# Fitting a nanobody to a Rhodococcus transglycosylase SLT domain

The target is a transglycosylase SLT domain-containing protein from Rhodococcus, possibly represented here by a single domain. The site is a mostly helical surface with a few adjoining loops, mixing aromatic, small and charged residues.

Target sequence: MGDHADLAAGQIPPEFEKWLPLSAAQCRELCPAILAAQLKQESGFTVGLTSPSGAQGYAQFLPGTWASYGYPVDEAGQVTGPAGAGDPNDVGDAVMAQGRYNCAVADTLRPGIESGAISGDPVALMLAGYNAGPGAVQQFGGTPPYAETQNYVTTITGTAAAYDLAR

Starting nanobody (VHH) sequence: QVQLVESGGGLVQAGGTLKLSCAASGSIDGLVALAWYRQAPGKQRELVASILSARLKIYADSVKGRFTISKDNAENTLYLRMNSLKPEDTAVYYCKALLHEYYEDTDYWGQGTQVTVSS

The two are predicted to dock like this:
């Protein structure tokens, strides 16, 4: 899952299609299929969602995480304002923040993965860290034993594989 | 549970160089968005630089090309190397980190260190 596989037209809502490759380019652990599958799991591509825990928007960011990673972007994905000033219900802002935070999680986990302190597939571990926090992945040395997090990782990696096959 | 302690501030003449340090201790697993902020007298606190990921560093336009943010993972220390200092860089500099957990986010701030740049 290290390459940035393209999605076929019509597999996701059209307004997301341009943003997935732009966001996936932010680090090697991402690809458009993984980002799309994650968005489907997080929000079903539905605008305006707020979870019981306060997670907001297309990529379901907690407000504190959004304050650090939620930038407003222009049509090319370039940052146009301060951290936290983006709109989690704007497709560009949300998808660019999604990739930005995933890459931060991947980077946080990389030393433990390389040393063997963390076991598992790096992309799966990144997804686990996005859902449960990177600290939990570090503490358990892998995907935490939380049913929700395990289902999150399995569903997203399975959906992403289906997108790649339909290509 | 996380403590951030800044050091390295002081008085320096314009054109000079300083290196700030921020030592993190306590339950530091999972910290992200390590950043330096500053607050000049009568102004709002502003972001100076942040490490959002290993390959993504953000700088305020006013410091780009002059300041460099970095971290030493073995020492759990965040650095800000400040070159070509100007009087307008005079401020209290603060270290910040975010702890993101499944149900909550927590911001941790240091106490601040004064940087004064004389003409």
């Amino acid at each position: 899952m290290g390459d940035h596989a393209d999605l076929a037209a019509g597999q996701i809502p059209p307004e997301f299609e341009k943003w997935l490759p732009l966001s996936a380019a932010q680090c090697r652990e991402l690809c458009p299929a993984i980002l799309a599958a994650q968005l489907k799991q997080e929000s079903g591509f539905t605008v305006g969602l707020t979870s019981p825990s306060g997670a907001q928007g297309y990529a379901q960011f907690l407000p504190g995480t959004w304050a650090s990673y939620g930038y407003p972007v222009d049509e090319a994905g370039q940052v146009t304002g301060p951290a936290g000033a983006g709109d989690p219900n704007d497709v560009g802002d949300a998808v660019m923040a999604q990739g930005r935070y995933n890459c931060a999680v991947a980077d946080t986990l990389r030393p433990g993965i390389e040393s063997g302190a963390i076991s598992g597939d790096p992309v799966a571990l990144m997804l686990a860290g996005y859902n449960a926090g990177p600290g939990a992945v570090q503490q358990f040395g892998g995907t935490p034993p939380y049913a929700e997090t395990q289902n999150y990782v399995t569903t997203i990696t399975g959906t992403a594989a289906a997108y790649d096959l339909a290509r | 549970q996380v403590q951030l302690v800044e050091s390295g501030g002081g008085l320096v003449q314009a054109g000079g160089t300083l290196k700030l340090s921020c030592a993190a201790s306590g339950s530091i697993d999972g910290l992200v968005a390590l950043a330096w902020y500053r607050q000049a007298p009568g102004k709002q606190r502003e972001l100076v630089a942040s490490i959002l990921s290993a390959r993504l560093k953000i700088y305020a336009d006013s410091v780009k090309g002059r300041f460099t943010i970095s971290k030493d993972n073995a020492e759990n220390t965040l650095y800000l190397r400040m070159n070509s200092l100007k009087p307008e860089d005079t401020a209290v500099y603060y270290c910040k980190a975010l702890l993101h957990e499944y149900y909550e986010d927590t911001d941790y701030w240091g106490q601040g260190t004064q940087v004064t740049v004389s003409s």

Residues are numbered sequentially along each chain, without an antibody numbering scheme. All three of the binder's recognition loops, CDR1, CDR2 and CDR3, touch the target in the starting design, which is the first running best. Every structure and binding outcome here is a computed prediction, and none is measured experimentally.

## 1. Changes in CDR2 and CDR3

If the binder carries S53D+I58V+Y102N+Y103H, does its predicted binding get stronger? No, it weakens greatly, and the starting design stays.

Beforehand, binder S53 hydrogen-bonds to target D107, while binder Y102 lies against target N131, A132 and E148 and hydrogen-bonds to E148. Binder I58 and Y103 only graze the surface. The variant cannot be placed reliably, so its contacts are unknown. An aspartate beside target D107 could be repelled, but no single mutation can be blamed.

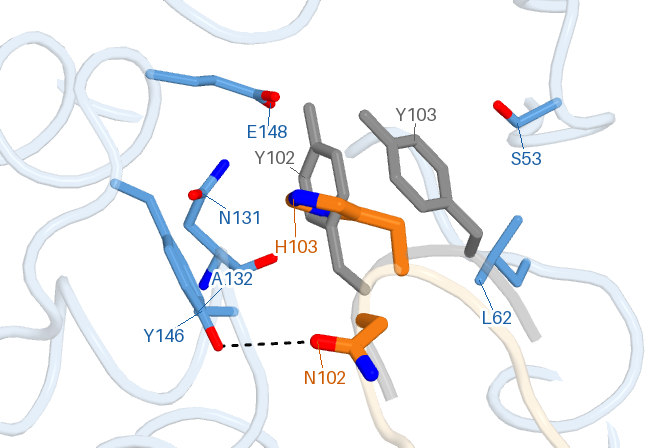
Binder Y102N+Y103H is shown near target N131, A132, Y146 and E148, with old side chains gray, new ones orange and target residues blue. In every panel, a dashed line is a polar contact in that particular model; the text follows the consensus of the predictions, so the two can differ.

## 2. Rings in all three loops

If G30Y+A33H+L52Y+D105H is made, does predicted binding suffer? Yes, severely, so the running best is unchanged.

In the starting design, the backbone of binder G30 bonds to target Q138, binder A33 and L52 both hold target Y69, and binder D105 bonds to target G64 and T65. The variant has no dependable bound structure. Rings may crowd these close contacts, though their separate effects are unknown.

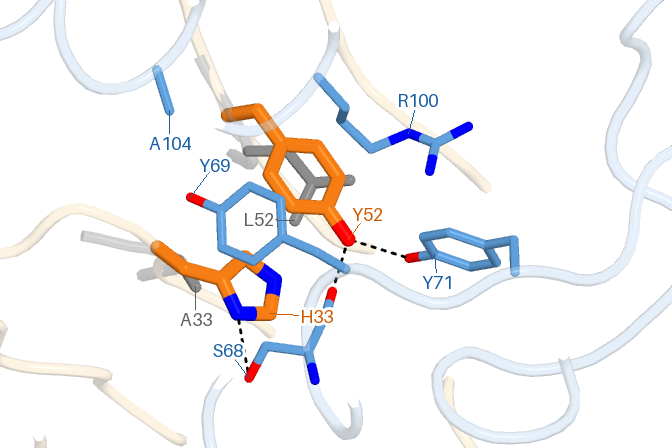
Binder L52Y+A33H is shown with target Y69, Y71 and R100.

## 3. Methionine at position 32

Is V32M likely to make the binder stickier toward the target? Yes, it is predicted to be stickier, and this variant becomes the running best.

In CDR1, binder V32 rests on target Y69. Methionine instead reaches target Y101, A104, V105 and P134, while binder L98 picks up contact with Y69. The longer, flexible side chain probably helps by covering a nonpolar patch that valine cannot reach.

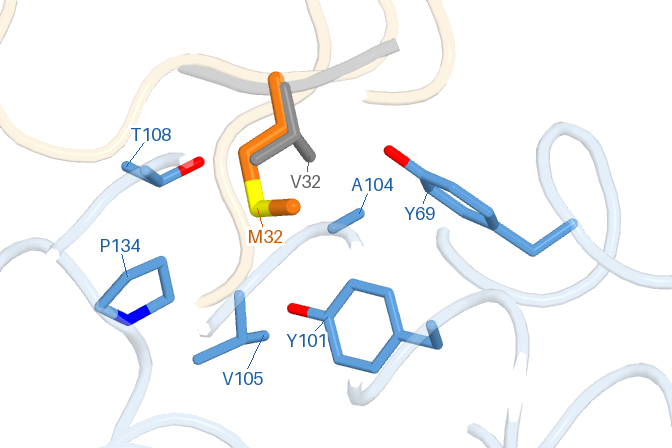
Binder V32M is shown among target Y69, Y101, A104, V105 and P134.

## 4. Threonine at position 30

If the binder carries G30T, does its modelled binding strengthen? No, it weakens instead, and glycine stays.

The backbone hydrogen bond from binder G30 to target Q138 disappears, leaving threonine only brushing that residue. Binder L98 also loses its contact with target Y69. Threonine branches close to the backbone and may restrict the shape of CDR1 without supplying a replacement contact.

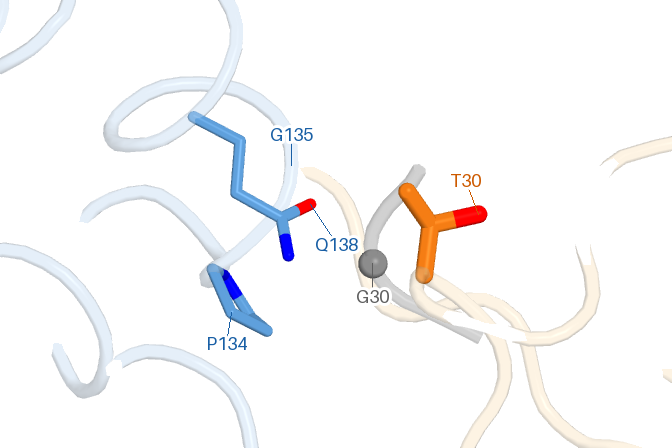
Binder G30T is shown beside target P134, G135 and Q138.

## 5. Positions 52, 58, 96 and 102

Does binding suffer with L52Y+I58L+K96T+Y102K? Yes, the predicted loss is large, and the V32M design remains the running best.

Before the change, binder L52 and I58 share target Y71, binder K96 skims target S68, and binder Y102 bonds to target A132 and E148. No trustworthy arrangement emerges afterward. Lysine near target E148 might look attractive, but any benefit fails to rescue this combination. L52Y also appears in variant 2, which makes it a suspect without isolating it.

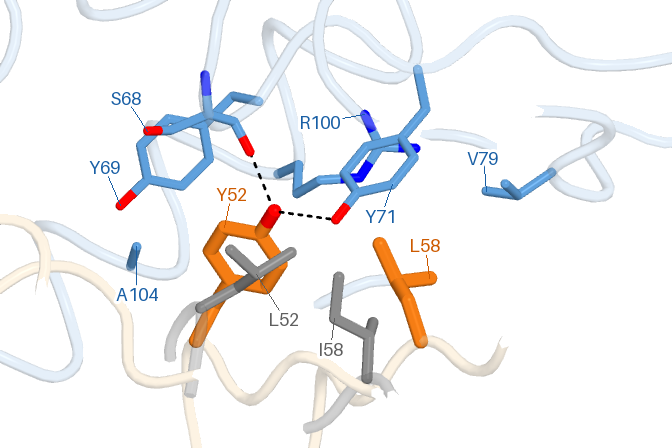
Binder L52Y+I58L is shown with target Y69, Y71, V79 and R100.

## 6. Two phenylalanines in CDR3

Is Y102F+Y103F likely to make the binder stickier? No, predicted binding is about unchanged, and the pair is not kept.

Both mutations remove a hydroxyl and preserve a ring. Binder residue 102 loses its hydrogen bonds to target A132 and E148 but lies against target N131, Y146 and E148. Binder residue 103 still touches target S53, and binder L98 gains target G64. Neither hydroxyl seems essential, perhaps because packing compensates.

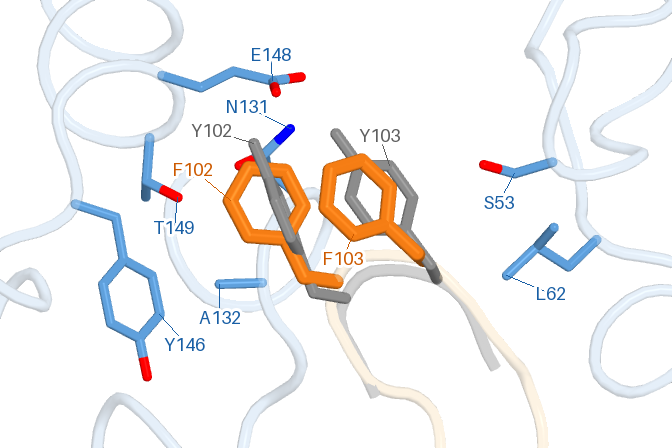
Binder Y102F+Y103F is shown near target S53, N131, Y146 and E148.

## 7. Valine at position 52

With L52V, does the binder hold the target more strongly? No, its predicted hold is far weaker, so leucine stays.

Binder L52 spans target Y69 and Y71. Valine keeps the backbone bond and packing with Y69 and touches target R100, but gives up Y71. Nearby, binder S53 loses target D107 and binder L56 loses target R100. Leucine's extra reach appears to seat CDR2 as a whole, so even a conservative shortening is costly.

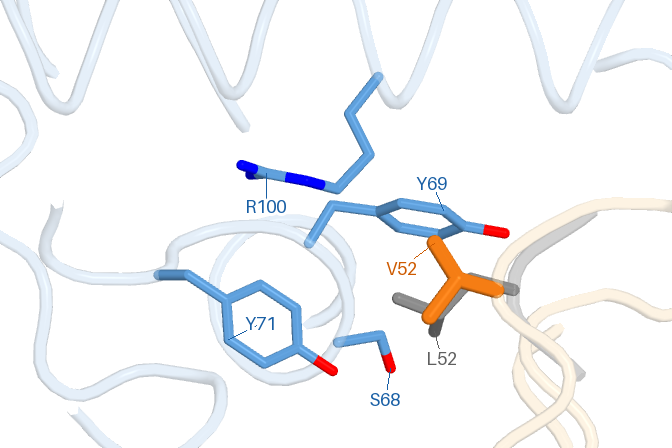
Binder L52V is shown beside target Y69, Y71 and R100.

## 8. Leucine at position 32

If M32L is made, does binding suffer? Yes, it is predicted to suffer, and methionine is retained.

Leucine preserves the contacts with target Y101, A104 and P134 but misses target V105. Both side chains are hydrophobic and similar in size, so shape is the likely difference: unbranched methionine can extend farther along this helix.

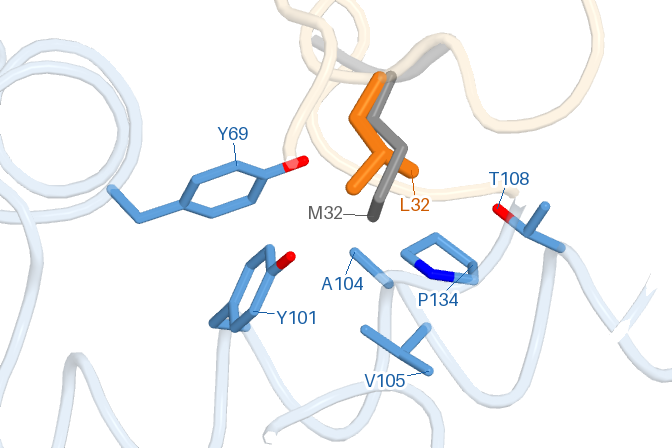
Binder M32L is shown among target Y101, A104, V105 and P134.

## 9. Positions 52, 98, 102 and 105

Is L52N+L98I+Y102F+D105N likely to give a stickier binder? No, it is expected to be much less sticky and is set aside.

In the running best, binder L52 and L98 both touch target Y69, binder Y102 bonds to target E148, and binder D105 bonds to target G64 and T65. The variant's placement is too uncertain to interpret. Y102F is tolerated in variant 6, so suspicion falls on the others, particularly a polar asparagine replacing leucine against the target's tyrosines.

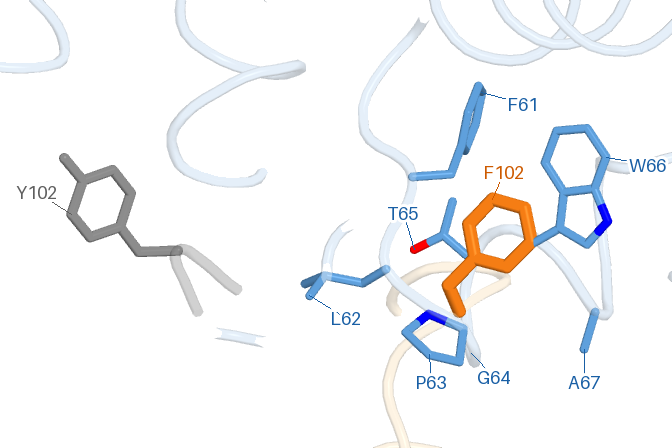
Binder Y102F is shown with the variant laid onto the earlier design's pose, alongside target F61 through A67.

## 10. Positions 53 and 103

If the binder carries S53A+Y103L, does computed binding get stronger? No, it weakens, and neither mutation is carried forward.

Alanine at binder position 53 keeps target A104, loses the hydrogen bond to target D107 and gains a backbone bond to target Y69. Binder L103 touches target S53 as the tyrosine does. Elsewhere, binder M32 gains a backbone bond to target Y69, while binder L52 loses its own and binder G30 loses its bond to target Q138. This reshuffling suggests a less favorable seating of the loops, which cannot be assigned to either mutation alone.

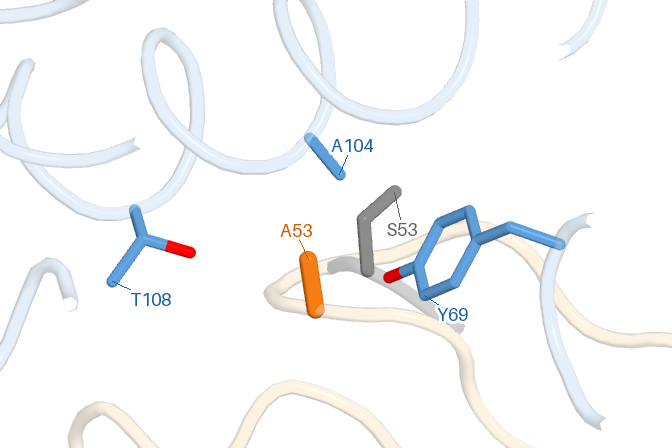
Binder S53A is shown with the old binder laid onto the new pose, near target Y69, A104 and T108.

## 11. Tryptophan and alanine in CDR3

Does Y102W+Y103A hurt binding? No, the prediction holds about steady, and the running best stands.

Binder W102 keeps the backbone bond to target A132 and covers target Y146 and E148, though the hydrogen bond to E148 goes. Binder A103 has only a glancing contact with target S53. Binder H100 trades several contacts for a hydrogen bond to target Y101. With a large ring at binder position 102, the neighboring ring seems dispensable.

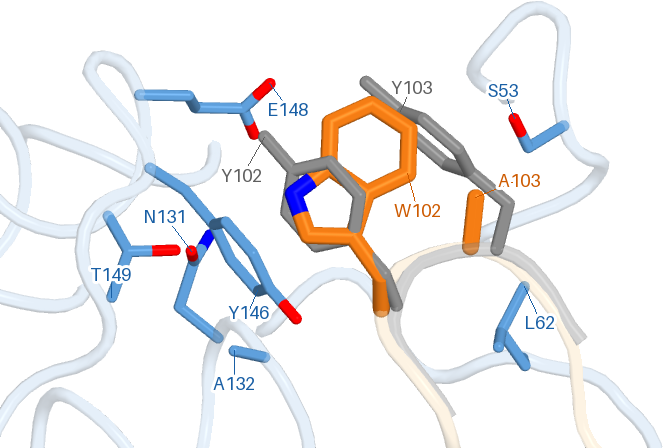
Binder Y102W+Y103A is shown near target S53, A132, Y146 and E148.

## 12. Serine at position 30

Is G30S likely to make the binder stickier? No, its predicted affinity is about the same, so this variant is not adopted.

Serine loses glycine's backbone bond to target Q138 and only skims target T108, P134, G135 and Q138. However, binder D29 forms a backbone bond to Q138, and binder Y102 gains target Y146. The replacement bond, absent with threonine, may explain why serine is tolerated.

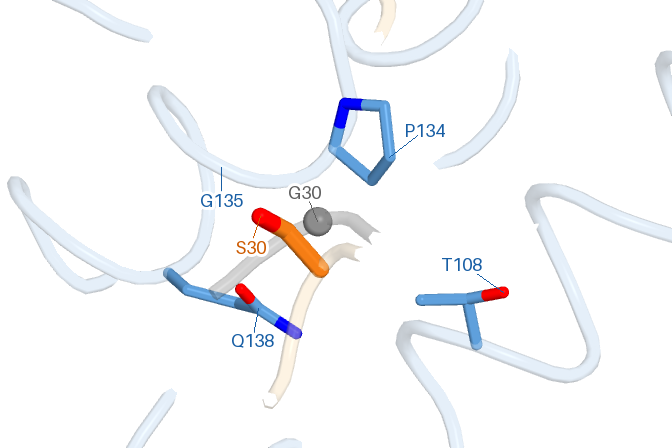
Binder G30S is shown beside target T108, P134, G135 and Q138.

## 13. Positions 30, 53, 98 and 105

If the binder carries G30D+S53T+L98V+D105Y, does binding strengthen? No, it is predicted to weaken sharply, leaving the V32M design in place.

The original binder residues all make contacts: G30 with target Q138, S53 with target D107, L98 with target T65 and Y69, and D105 with target G64 and T65. No reliable complex is available for comparison. Tyrosine may be too bulky where aspartate meets the target backbone, but the other mutations could also contribute.

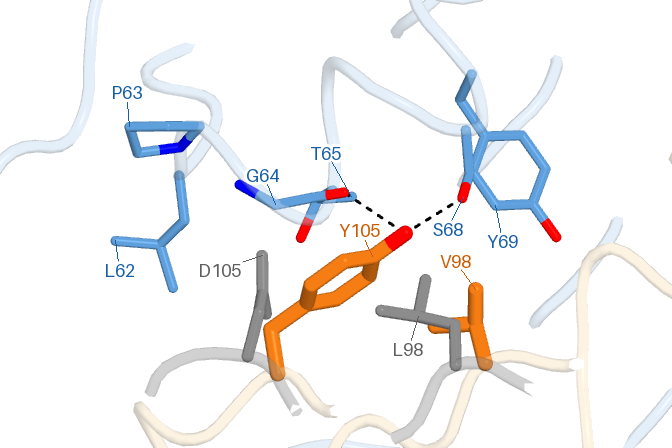
Binder D105Y+L98V is shown with target L62, G64, T65 and Y69.

## 14. Positions 30 and 54

If G30S+A54E is made, does binding suffer? No, predicted binding actually improves, and both mutations join V32M in the running best.

Binder E54 keeps alanine's backbone bond and packing with target D107 and adds a salt bridge to target R110. Binder S30 again sits lightly on the surface while binder D29 takes over the bond to target Q138. Because G30S alone changes little, the gain most likely comes from A54E and its pairing of opposite charges.

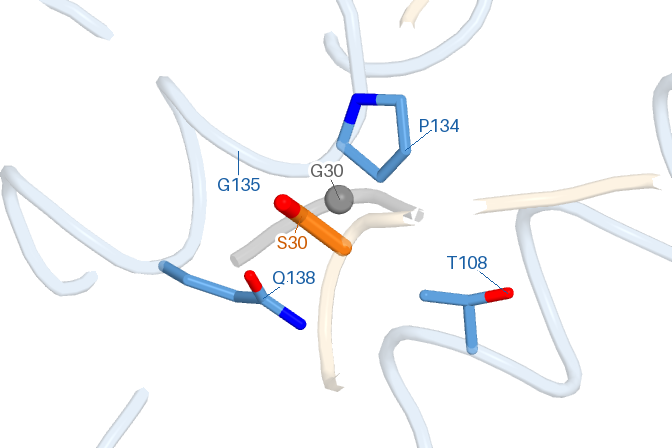
Binder G30S is shown near target T108, P134, G135 and Q138.

## 15. Positions 54, 58, 98 and 104

Is E54L+I58P+L98F+E104D likely to make the binder stickier? No, it is predicted to be far less sticky, and variant 14 remains the running best.

Leucine cannot form binder E54's salt bridge to target R110. Phenylalanine enlarges binder residue 98 against target T65, and proline could distort the backbone even though binder I58 only grazes target Y71. Binder E104 has little contact to lose. Without a credible bound arrangement, the cause stays unresolved.

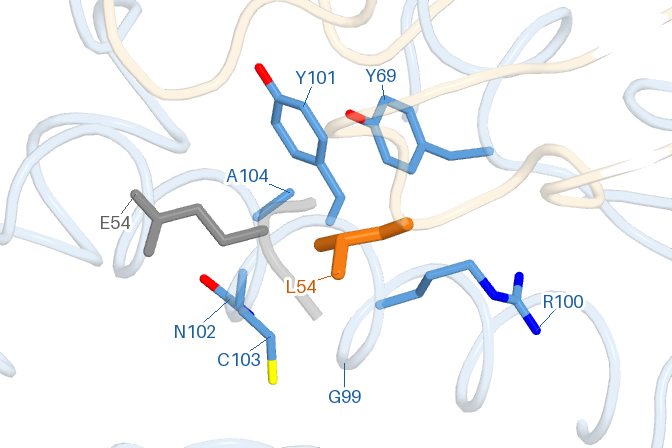
Binder E54L is shown with the variant laid onto the earlier design's pose, alongside target Y69, R100, Y101 and A104.

## 16. Positions 53, 102, 103 and 105

If the binder carries S53T+Y102N+Y103F+D105S, does predicted binding get stronger? Yes, it does, and all four mutations enter the running best.

The aromatic contact in CDR3 moves along by one residue. Binder Y103 hardly touches the target, but F103 lies against target N131, A132, Y146 and E148, largely the surface that binder Y102 vacates. Binder N102 hydrogen-bonds to target Y146, and both new residues make backbone bonds to target A132.

Binder S105 preserves aspartate's bonds to the backbone of target G64 and T65, with less packing. Binder T53 gives up target D107 and rests on target C103 and A104. Elsewhere, binder S30, I58 and K96 gain target P134, V79 and S68, respectively. Binder R55 loses a salt bridge to target D107 but also escapes the like charge of target R110, and binder H100 loses a bond to target T65.

The rearranged CDR3 is a plausible source of the gain, although no mutation is isolated.

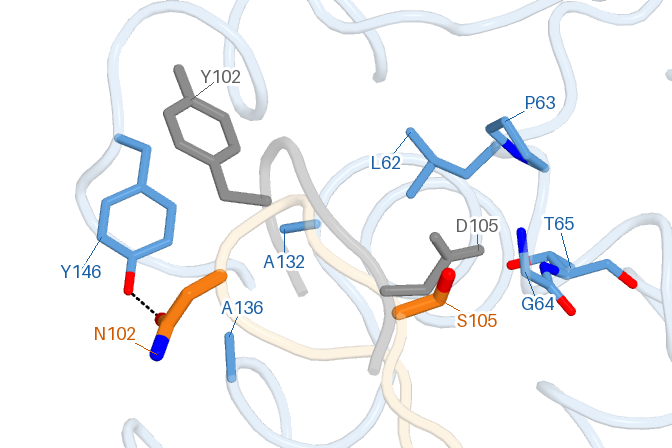
Binder D105S+Y102N is shown with target G64, T65, A132 and Y146.

## 17. Positions 32 and 103

If M32V+F103G is made, does binding suffer? Yes, predicted binding suffers greatly, and both mutations are dropped.

Binder M32 covers target Y101, A104, V105, T108 and P134, while binder F103 covers the patch around target Y146. The variant has no convincing placement. Valine reverses an earlier gain, and glycine leaves neither binder position 102 nor 103 with a ring. Losing both sets of packing probably explains the drop, though their shares are unknown.

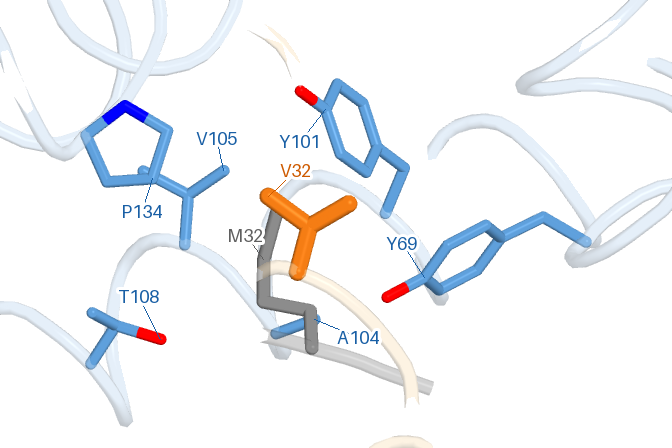
Binder M32V is shown among target Y101, A104, V105, T108 and P134.

## The resulting design

The overall best is variant 16, which carries G30S+V32M+S53T+A54E+Y102N+Y103F+D105S. It is predicted to bind far better than the starting design, and its interface is modelled with confidence.

Final sequence: QVQLVESGGGLVQAGGTLKLSCAASGSIDSLMALAWYRQAPGKQRELVASILTERLKIYADSVKGRFTISKDNAENTLYLRMNSLKPEDTAVYYCKALLHENFESTDYWGQGTQVTVSS

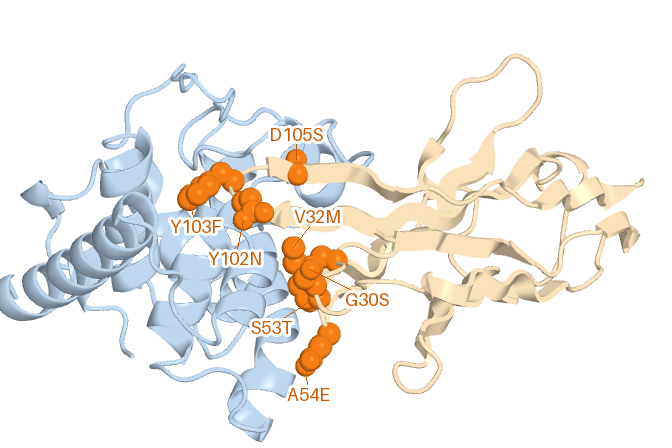
The whole final complex is shown with the target pale blue, the binder pale orange and side chains that differ from the start as orange spheres.

## What this target wants from a binder

The predictions most clearly favor well-fitted hydrophobic side chains at binder positions 32 and 52. Methionine at 32 suits the patch around target Y101, V105 and P134 better than valine or leucine. Leucine at 52 spans target Y69 and Y71. Nearby, glutamate at binder position 54 is favored, apparently for its pairing with target R110.

In CDR3, the evidence comes from combined mutations. It favors an aromatic ring at binder position 102 or 103 against target A132, Y146 and E148, and aspartate or serine at binder position 105 to meet the backbone of target G64 and T65. Binder A33, L98 and H100 also carry contacts, though none is varied alone.

The predictions argue against shortening binder M32 or L52 and against threonine at binder position 30, where glycine or serine fits. More tentatively, they disfavor tyrosine or asparagine at binder position 52, rings at 105, and leaving both 102 and 103 without an aromatic side chain.